Interviewer: Which surface of the target does the binder cover?

Designer: A patch of strands, helices and loops, including the C-terminal tail, where aromatic and charged side chains mingle. The target is a bacterial Activator of Hsp90 ATPase homologue 1/2-like C-terminal domain-containing protein. Every structure and outcome here is computed rather than measured.

Interviewer: The target sequence is: MNAVAQVVAKAEMLIRRPIAEVFEAFVDPAITARFWFSRGDARLEAGKRLRWHWDMYGVSQEIEVKDLQTNRRILIEWPNGDSNPSQVEWLFEELPGAGTFVSIRNSGFVGTPEEVIPRVVDATEGFTLVLAGLKACLEHGIALNLVADRFPRGLDG

The starting minibinder, 63 residues long, is: GPTTEREQAEYFIRALEAISPRYFTAREAEALELLKRKFARNTITFMDLARLIRLYQVVKARQ

Each mutant is compared with the baseline, the best design so far. Will R41G+V58E let the binder engage the target more strongly?

Designer: Binder Arg41, in helix 2, grazes target Glu114, and binder Val58, in helix 3, rests against target Arg153. The prediction is no, less strongly. The mutant has no reliable bound arrangement, and neither substitution can be blamed separately.

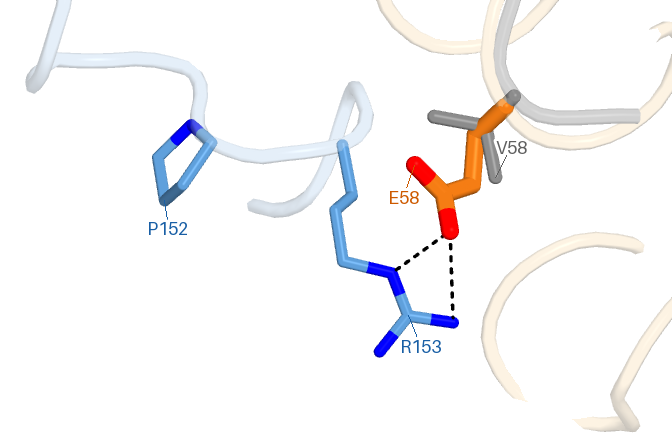
V58E is shown with the old side chain in gray, the new one in orange, and target Pro152 and Arg153 in blue. Throughout, dashed lines are the polar contacts of just the one model drawn; the text goes by what most predictions agree on, which may be fewer bonds.

Interviewer: Is R27A+R54Q a poorer binder than the baseline?

Designer: Binder Arg27, in helix 2, touches target Leu155 near Arg153. Binder Arg54, in helix 3, hydrogen-bonds to the target's Met56 backbone and lies against its Tyr57, Pro152, Arg153 and Gly154. Yes, it is predicted to be poorer, with no dependable placement. Losing the reach of Arg54 is a plausible cause, though the pair doesn't isolate it.

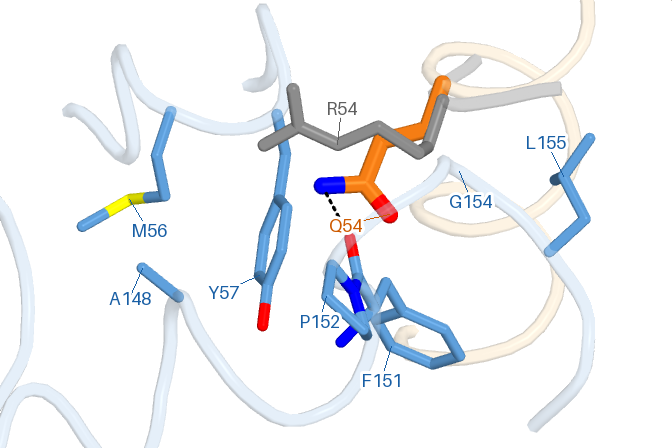
R54Q is shown among target residues including Met56, Tyr57, Pro152 and Gly154.

Interviewer: Where does M47R land relative to the baseline?

Designer: Binder Met47, in helix 3, sits against target Asp122, Glu125 and Phe151. The mutant is predicted to land below, and how it docks is uncertain. Despite the nearby acids, I suspect a charged group is costly to bury here.

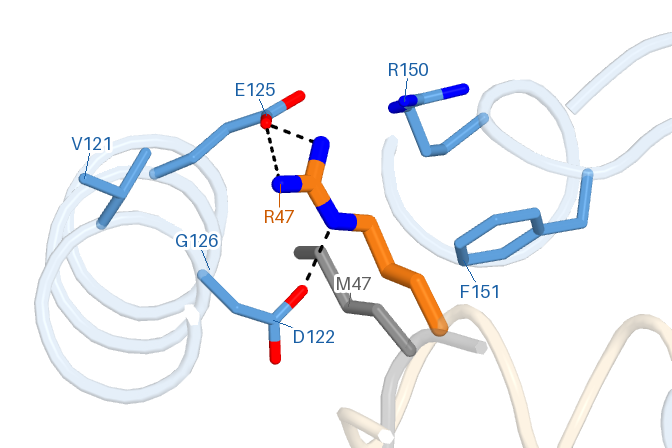
M47R is shown with target residues including Asp122, Glu125, Arg150 and Phe151.

Interviewer: If R27Y went into the binder, would the complex be more or less stable?

Designer: Binder Arg27 contacts target Leu155 and shares a positive charge with nearby target Arg153. The modelled complex is less stable. Removing an apparent repulsion brings no benefit here, and without a trustworthy structure the contacts can't say why.

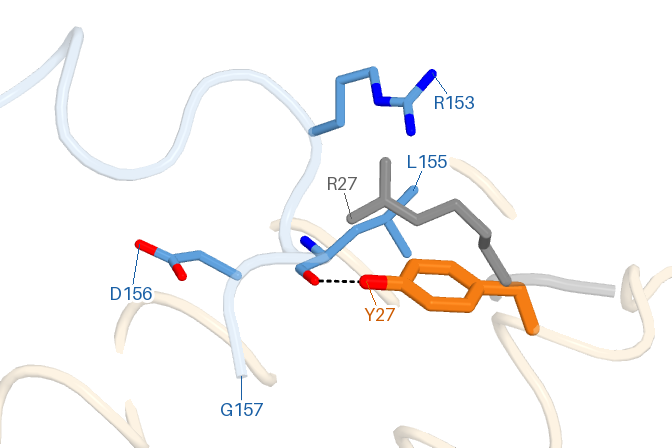
R27Y is shown beside target Arg153, Leu155, Asp156 and Gly157.

Interviewer: Good or bad for binding: I44N?

Designer: Binder Ile44, in the loop before helix 3, only brushes target Arg119. The prediction is neither good nor bad. Binder Asn44 makes a backbone hydrogen bond to that arginine, and binder Asn42 bonds to it too, but hydrogen bonds to target Gln61 and Asp122 disappear. Gains and losses may cancel.

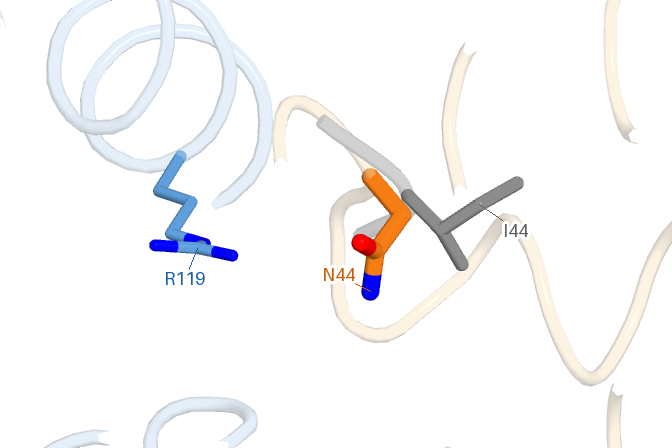
I44N is shown next to target Arg119.

Interviewer: Will F46S make the binder engage more strongly?

Designer: Binder Phe46, at the start of helix 3, nestles against target Trp54, Val59 and Gln61. No, it is expected to engage less strongly, and no convincing complex emerges. Serine is probably too small and polar to cover that largely hydrophobic strand surface.

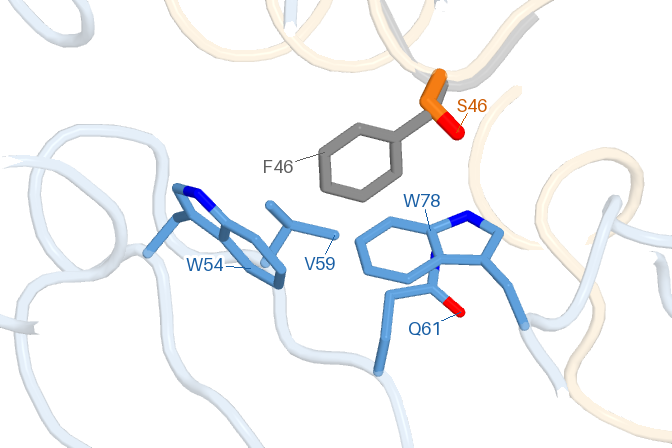
F46S is laid onto the earlier design's pose, with target Trp54, Val59, Gln61 and Trp78.

Interviewer: Is the A50F mutant a poorer binder?

Designer: Binder Ala50, in helix 3, touches target Tyr57. No, it is computed to be equivalent. The ring reaches target Trp54, Val59 and Phe151 as well, while binder Arg54 loses target Pro152 and binder Glu5 loses its bond to target Gln61. Fitting the ring may cost what it gains. The starting design remains the baseline.

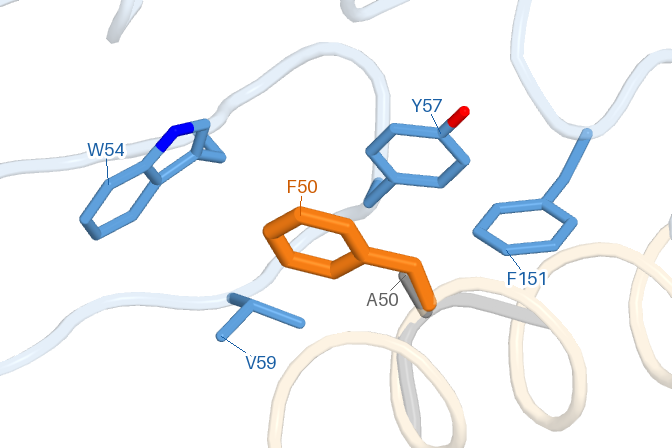
A50F is shown among target Trp54, Tyr57, Val59 and Phe151.

Interviewer: Where does T4E+I44F land?

Designer: Binder Thr4, in helix 1, has no lasting target contact, and binder Ile44 just skims target Arg119. The prediction puts it above the baseline, so both substitutions are carried forward. Binder Glu4 forms a salt bridge with target Arg51, and binder Phe44 makes a backbone hydrogen bond to target Arg119. Either substitution could contribute, although asparagine makes that backbone bond without a net gain.

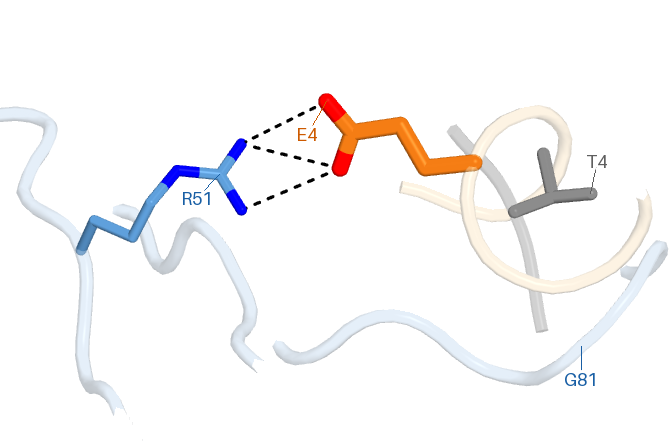
T4E is shown with target Arg51 and Gly81.

Interviewer: With E4F, would the complex be more or less stable?

Designer: That replaces the glutamate paired with target Arg51. It is predicted to be about equally stable, and binder Glu4 stays. The phenylalanine finds no steady partner, while binder Arg41 gains a salt bridge with target Glu114. The lost bridge may matter little, or the new one may compensate.

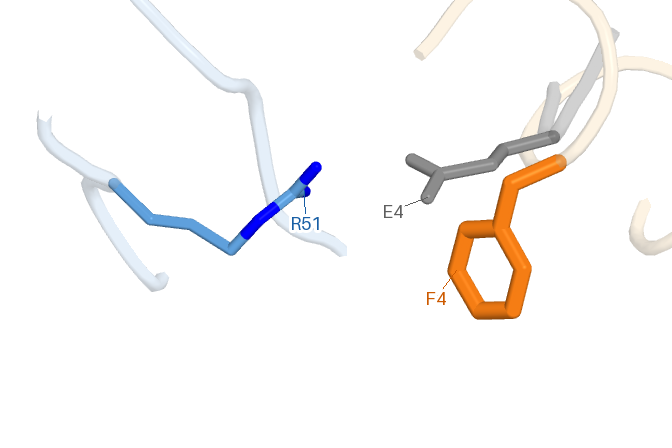
E4F is shown near target Arg51.

Interviewer: Is I53A good or bad for binding?

Designer: Binder Ile53, in helix 3, makes only glancing contact with target Tyr57, Gly58 and Val59. Good, by a large predicted margin, and this becomes the baseline. Alanine settles against target Tyr57. In binder helix 1, Glu4 and Gln8 gain hydrogen bonds to the backbone of target Glu62 and Ser60, and binder Phe12 meets target Val59. I infer that the smaller side chain lets both helices seat better.

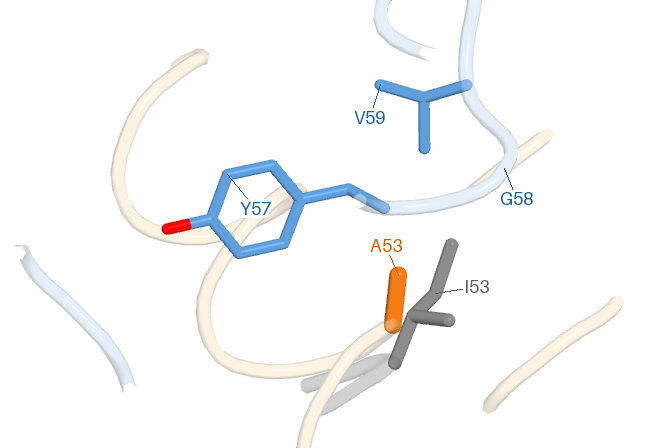
I53A is shown facing target Tyr57, Gly58 and Val59.

Interviewer: Will R54E strengthen the binder's hold?

Designer: Binder Arg54 now hydrogen-bonds to the target backbone at Met56, Ala148 and Phe151, while lying against Tyr57 and the tail. No, the predicted hold is far weaker. Glutamate still touches target Pro152 and Arg153 and bonds to the Gly154 backbone, but it sits near the negative target Asp156. It cannot donate hydrogen bonds to backbone carbonyls as arginine can, which likely explains much of the loss.

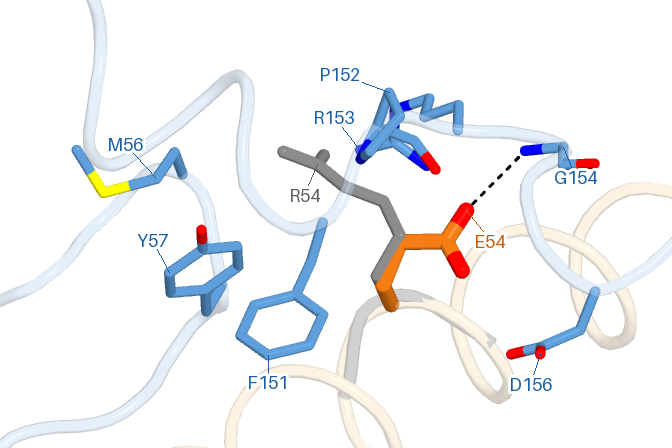
R54E is shown with target residues including Met56, Phe151, Gly154 and Asp156.

Interviewer: Is M47W+V58R a poorer binder than the baseline?

Designer: Binder Met47 still meets target Asp122, Glu125 and Phe151, and binder Val58 meets target Arg153. No, it is an equivalent binder in the prediction, and neither substitution is kept. Tryptophan bonds to the target's Asp122 backbone and extends to its Leu129, Val147 and Arg150. The new arginine keeps valine's partner. The added contacts bring no evident advantage.

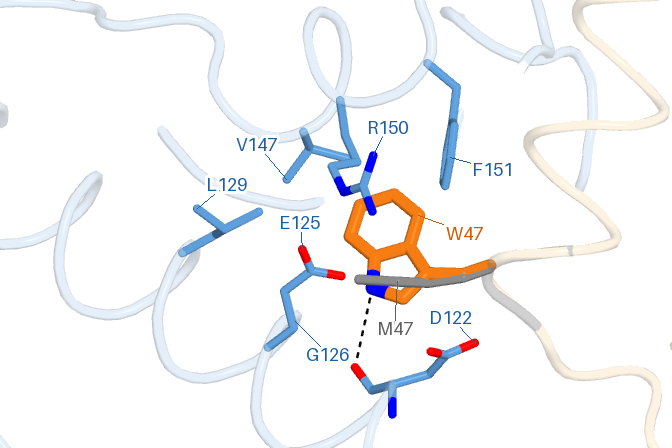
M47W is shown with target residues including Asp122, Leu129, Val147 and Phe151.

Interviewer: Where does L49F fall against the baseline?

Designer: Binder Leu49, in helix 3, leans on target Val59. The mutant is computed to fall far below. Phenylalanine touches the same valine, but binder Glu4, Gln8 and Phe12 lose the contacts that come with I53A, despite some new hydrogen bonds elsewhere. The ring may wedge helix 1 out of position.

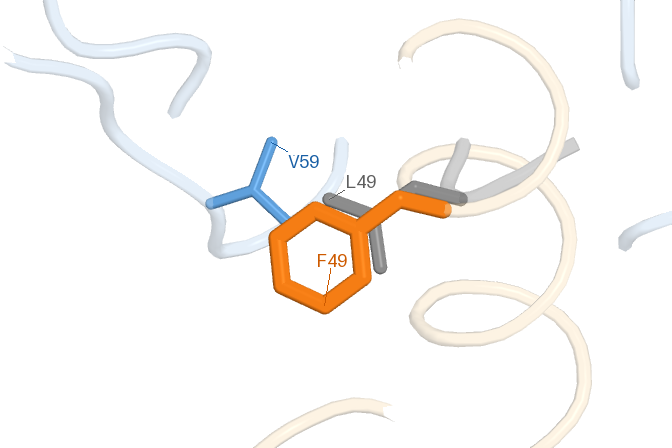
L49F is shown beside target Val59.

Interviewer: Would R51F+A53S make the complex more or less stable?

Designer: In helix 3, binder Arg51 lies against target Phe151, and binder Ala53 against target Tyr57. Less stable, according to the prediction. Both replacements keep those partners, and serine adds a bond to the Tyr57 backbone. However, binder Arg54 loses its bond to target Ala148, and binder Arg27 leaves target Leu155. The fit around the tail may suffer, but I can't assign that to one substitution.

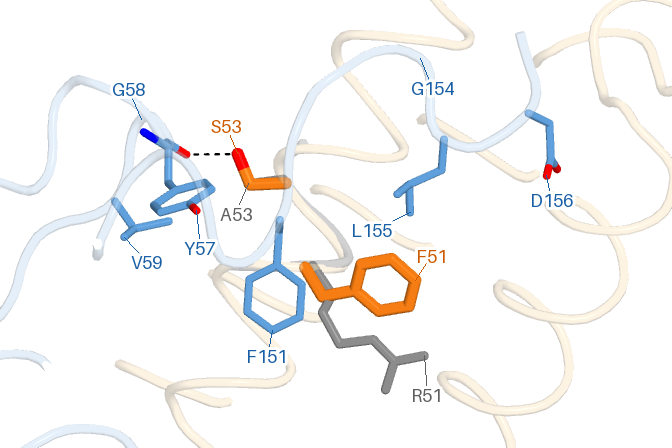
R51F+A53S is shown with target residues including Tyr57, Phe151 and Leu155.

Interviewer: Good or bad: M47W by itself?

Designer: It replaces the methionine lying against target Asp122, Glu125 and Phe151. Neither good nor bad for predicted binding, so methionine stays. Tryptophan again bonds to the target's Asp122 backbone and reaches its Leu129 and Val147, while binder Ala50 loses target Phe151. There seems to be room for bulk here, but no reward.

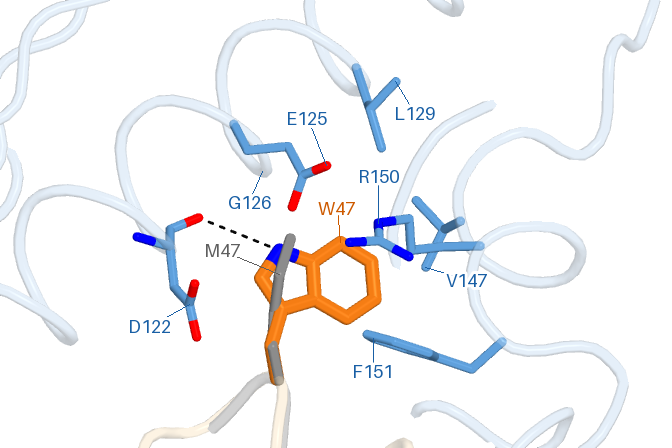
M47W alone is shown with target residues including Asp122, Gly126, Arg150 and Phe151.

Interviewer: Will R51V let the binder engage more strongly?

Designer: Binder Arg51 rests on target Phe151. No, modelled engagement is weaker. Valine keeps that contact and adds target Gly154, but binder Asn42 leaves target Glu115, and binder Arg54 again loses its bond to target Ala148. Both mutants lacking binder Arg51 lose that bond, so this arginine may help position its neighbour.

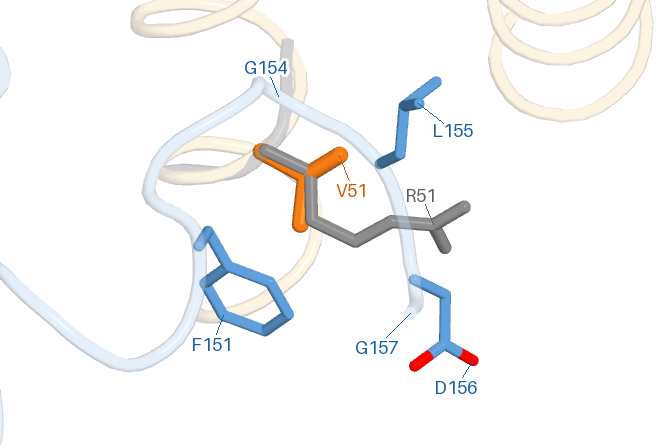
R51V is shown with target Phe151 and the tail from Gly154 to Gly157.

Interviewer: Does A50L give a poorer binder?

Designer: Binder Ala50 now touches target Tyr57 and Phe151. No, it gives a better predicted binder, and becomes the baseline. Leucine keeps both rings and adds target Val59, while binder Arg6 gains a salt bridge with target Asp82. Leucine probably fills a hydrophobic gap more comfortably than the rigid ring of A50F, though that mutant has a different background.

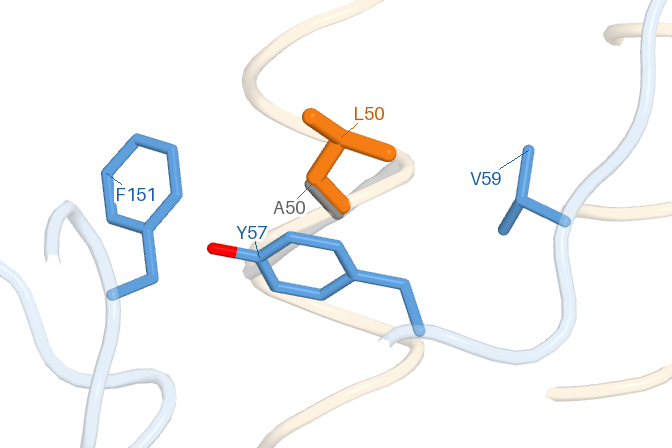
A50L is shown among target Tyr57, Val59 and Phe151.

Interviewer: Where does F44W land?

Designer: Binder Phe44 holds target Arg119 through a backbone hydrogen bond. The mutant is predicted to be on par, so it isn't kept. Tryptophan preserves the bond and touches target Gly81, while binder Glu5 loses its bond to that glycine's backbone. It looks like an even trade.

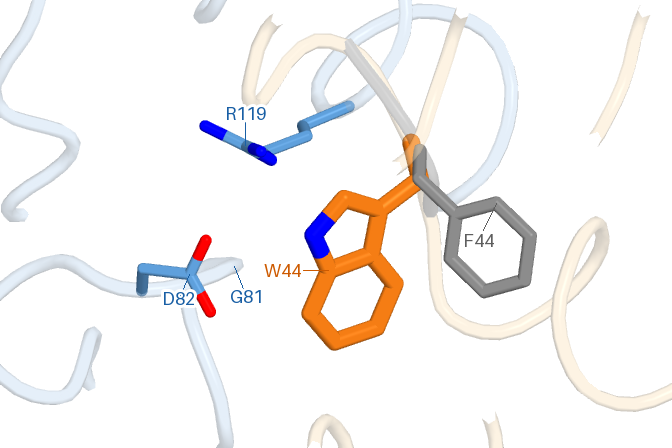
F44W is shown with target Gly81, Asp82 and Arg119.

Interviewer: If M47Y went in, would the complex be more or less stable?

Designer: Binder Met47 retains its contacts with target Asp122, Glu125 and Phe151. The expectation is about equally stable, leaving the baseline unchanged. Tyrosine adds target Gly126 and Arg150, while binder Arg6 lies less closely against target Asp82. As with tryptophan, an uncharged ring seems tolerated without improving on methionine.

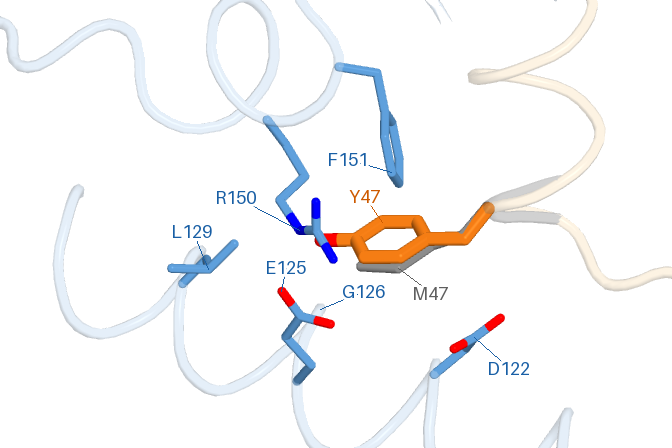
M47Y is shown with target residues including Asp122, Glu125, Arg150 and Phe151.

Interviewer: Which design is best overall?

Designer: The one carrying T4E+I44F+A50L+A53 in place of Ile53, which is predicted to bind far better than the start and has a confidently modelled interface. Its sequence is: GPTEEREQAEYFIRALEAISPRYFTAREAEALELLKRKFARNTFTFMDLLRLARLYQVVKARQ

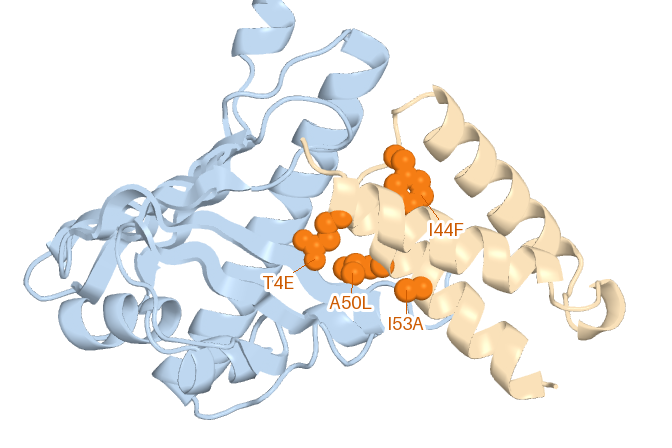
The whole final complex shows the target in pale blue and the binder in pale orange, with the side chains changed by T4E+I44F+A50L+I53A as orange spheres.

Interviewer: So what does this target want from a binder?

Designer: The predictions favor a closely fitted hydrophobic face on helix 3, covering target Trp54, Tyr57, Val59 and Phe151. On the binder, that means aromatic Phe46, leucines at 49 and 50, and a small alanine at 53, which appears to let helix 1 reach the target's strand. They also favor binder Arg54 for bonding to the target backbone, with binder Arg51 and Arg27 alongside the tail. Binder position 47 accepts methionine or a large uncharged ring. Binder Glu4 and Phe44 help as a pair, though each has an equivalent replacement.

The predictions argue most strongly against phenylalanine at binder position 49, isoleucine at 53 and an acid at 54. They also disfavor serine at 46, arginine at 47, valine at 51 and tyrosine at 27. On this surface, a side chain that lets its neighbours settle seems to matter more than one that simply touches more of the target.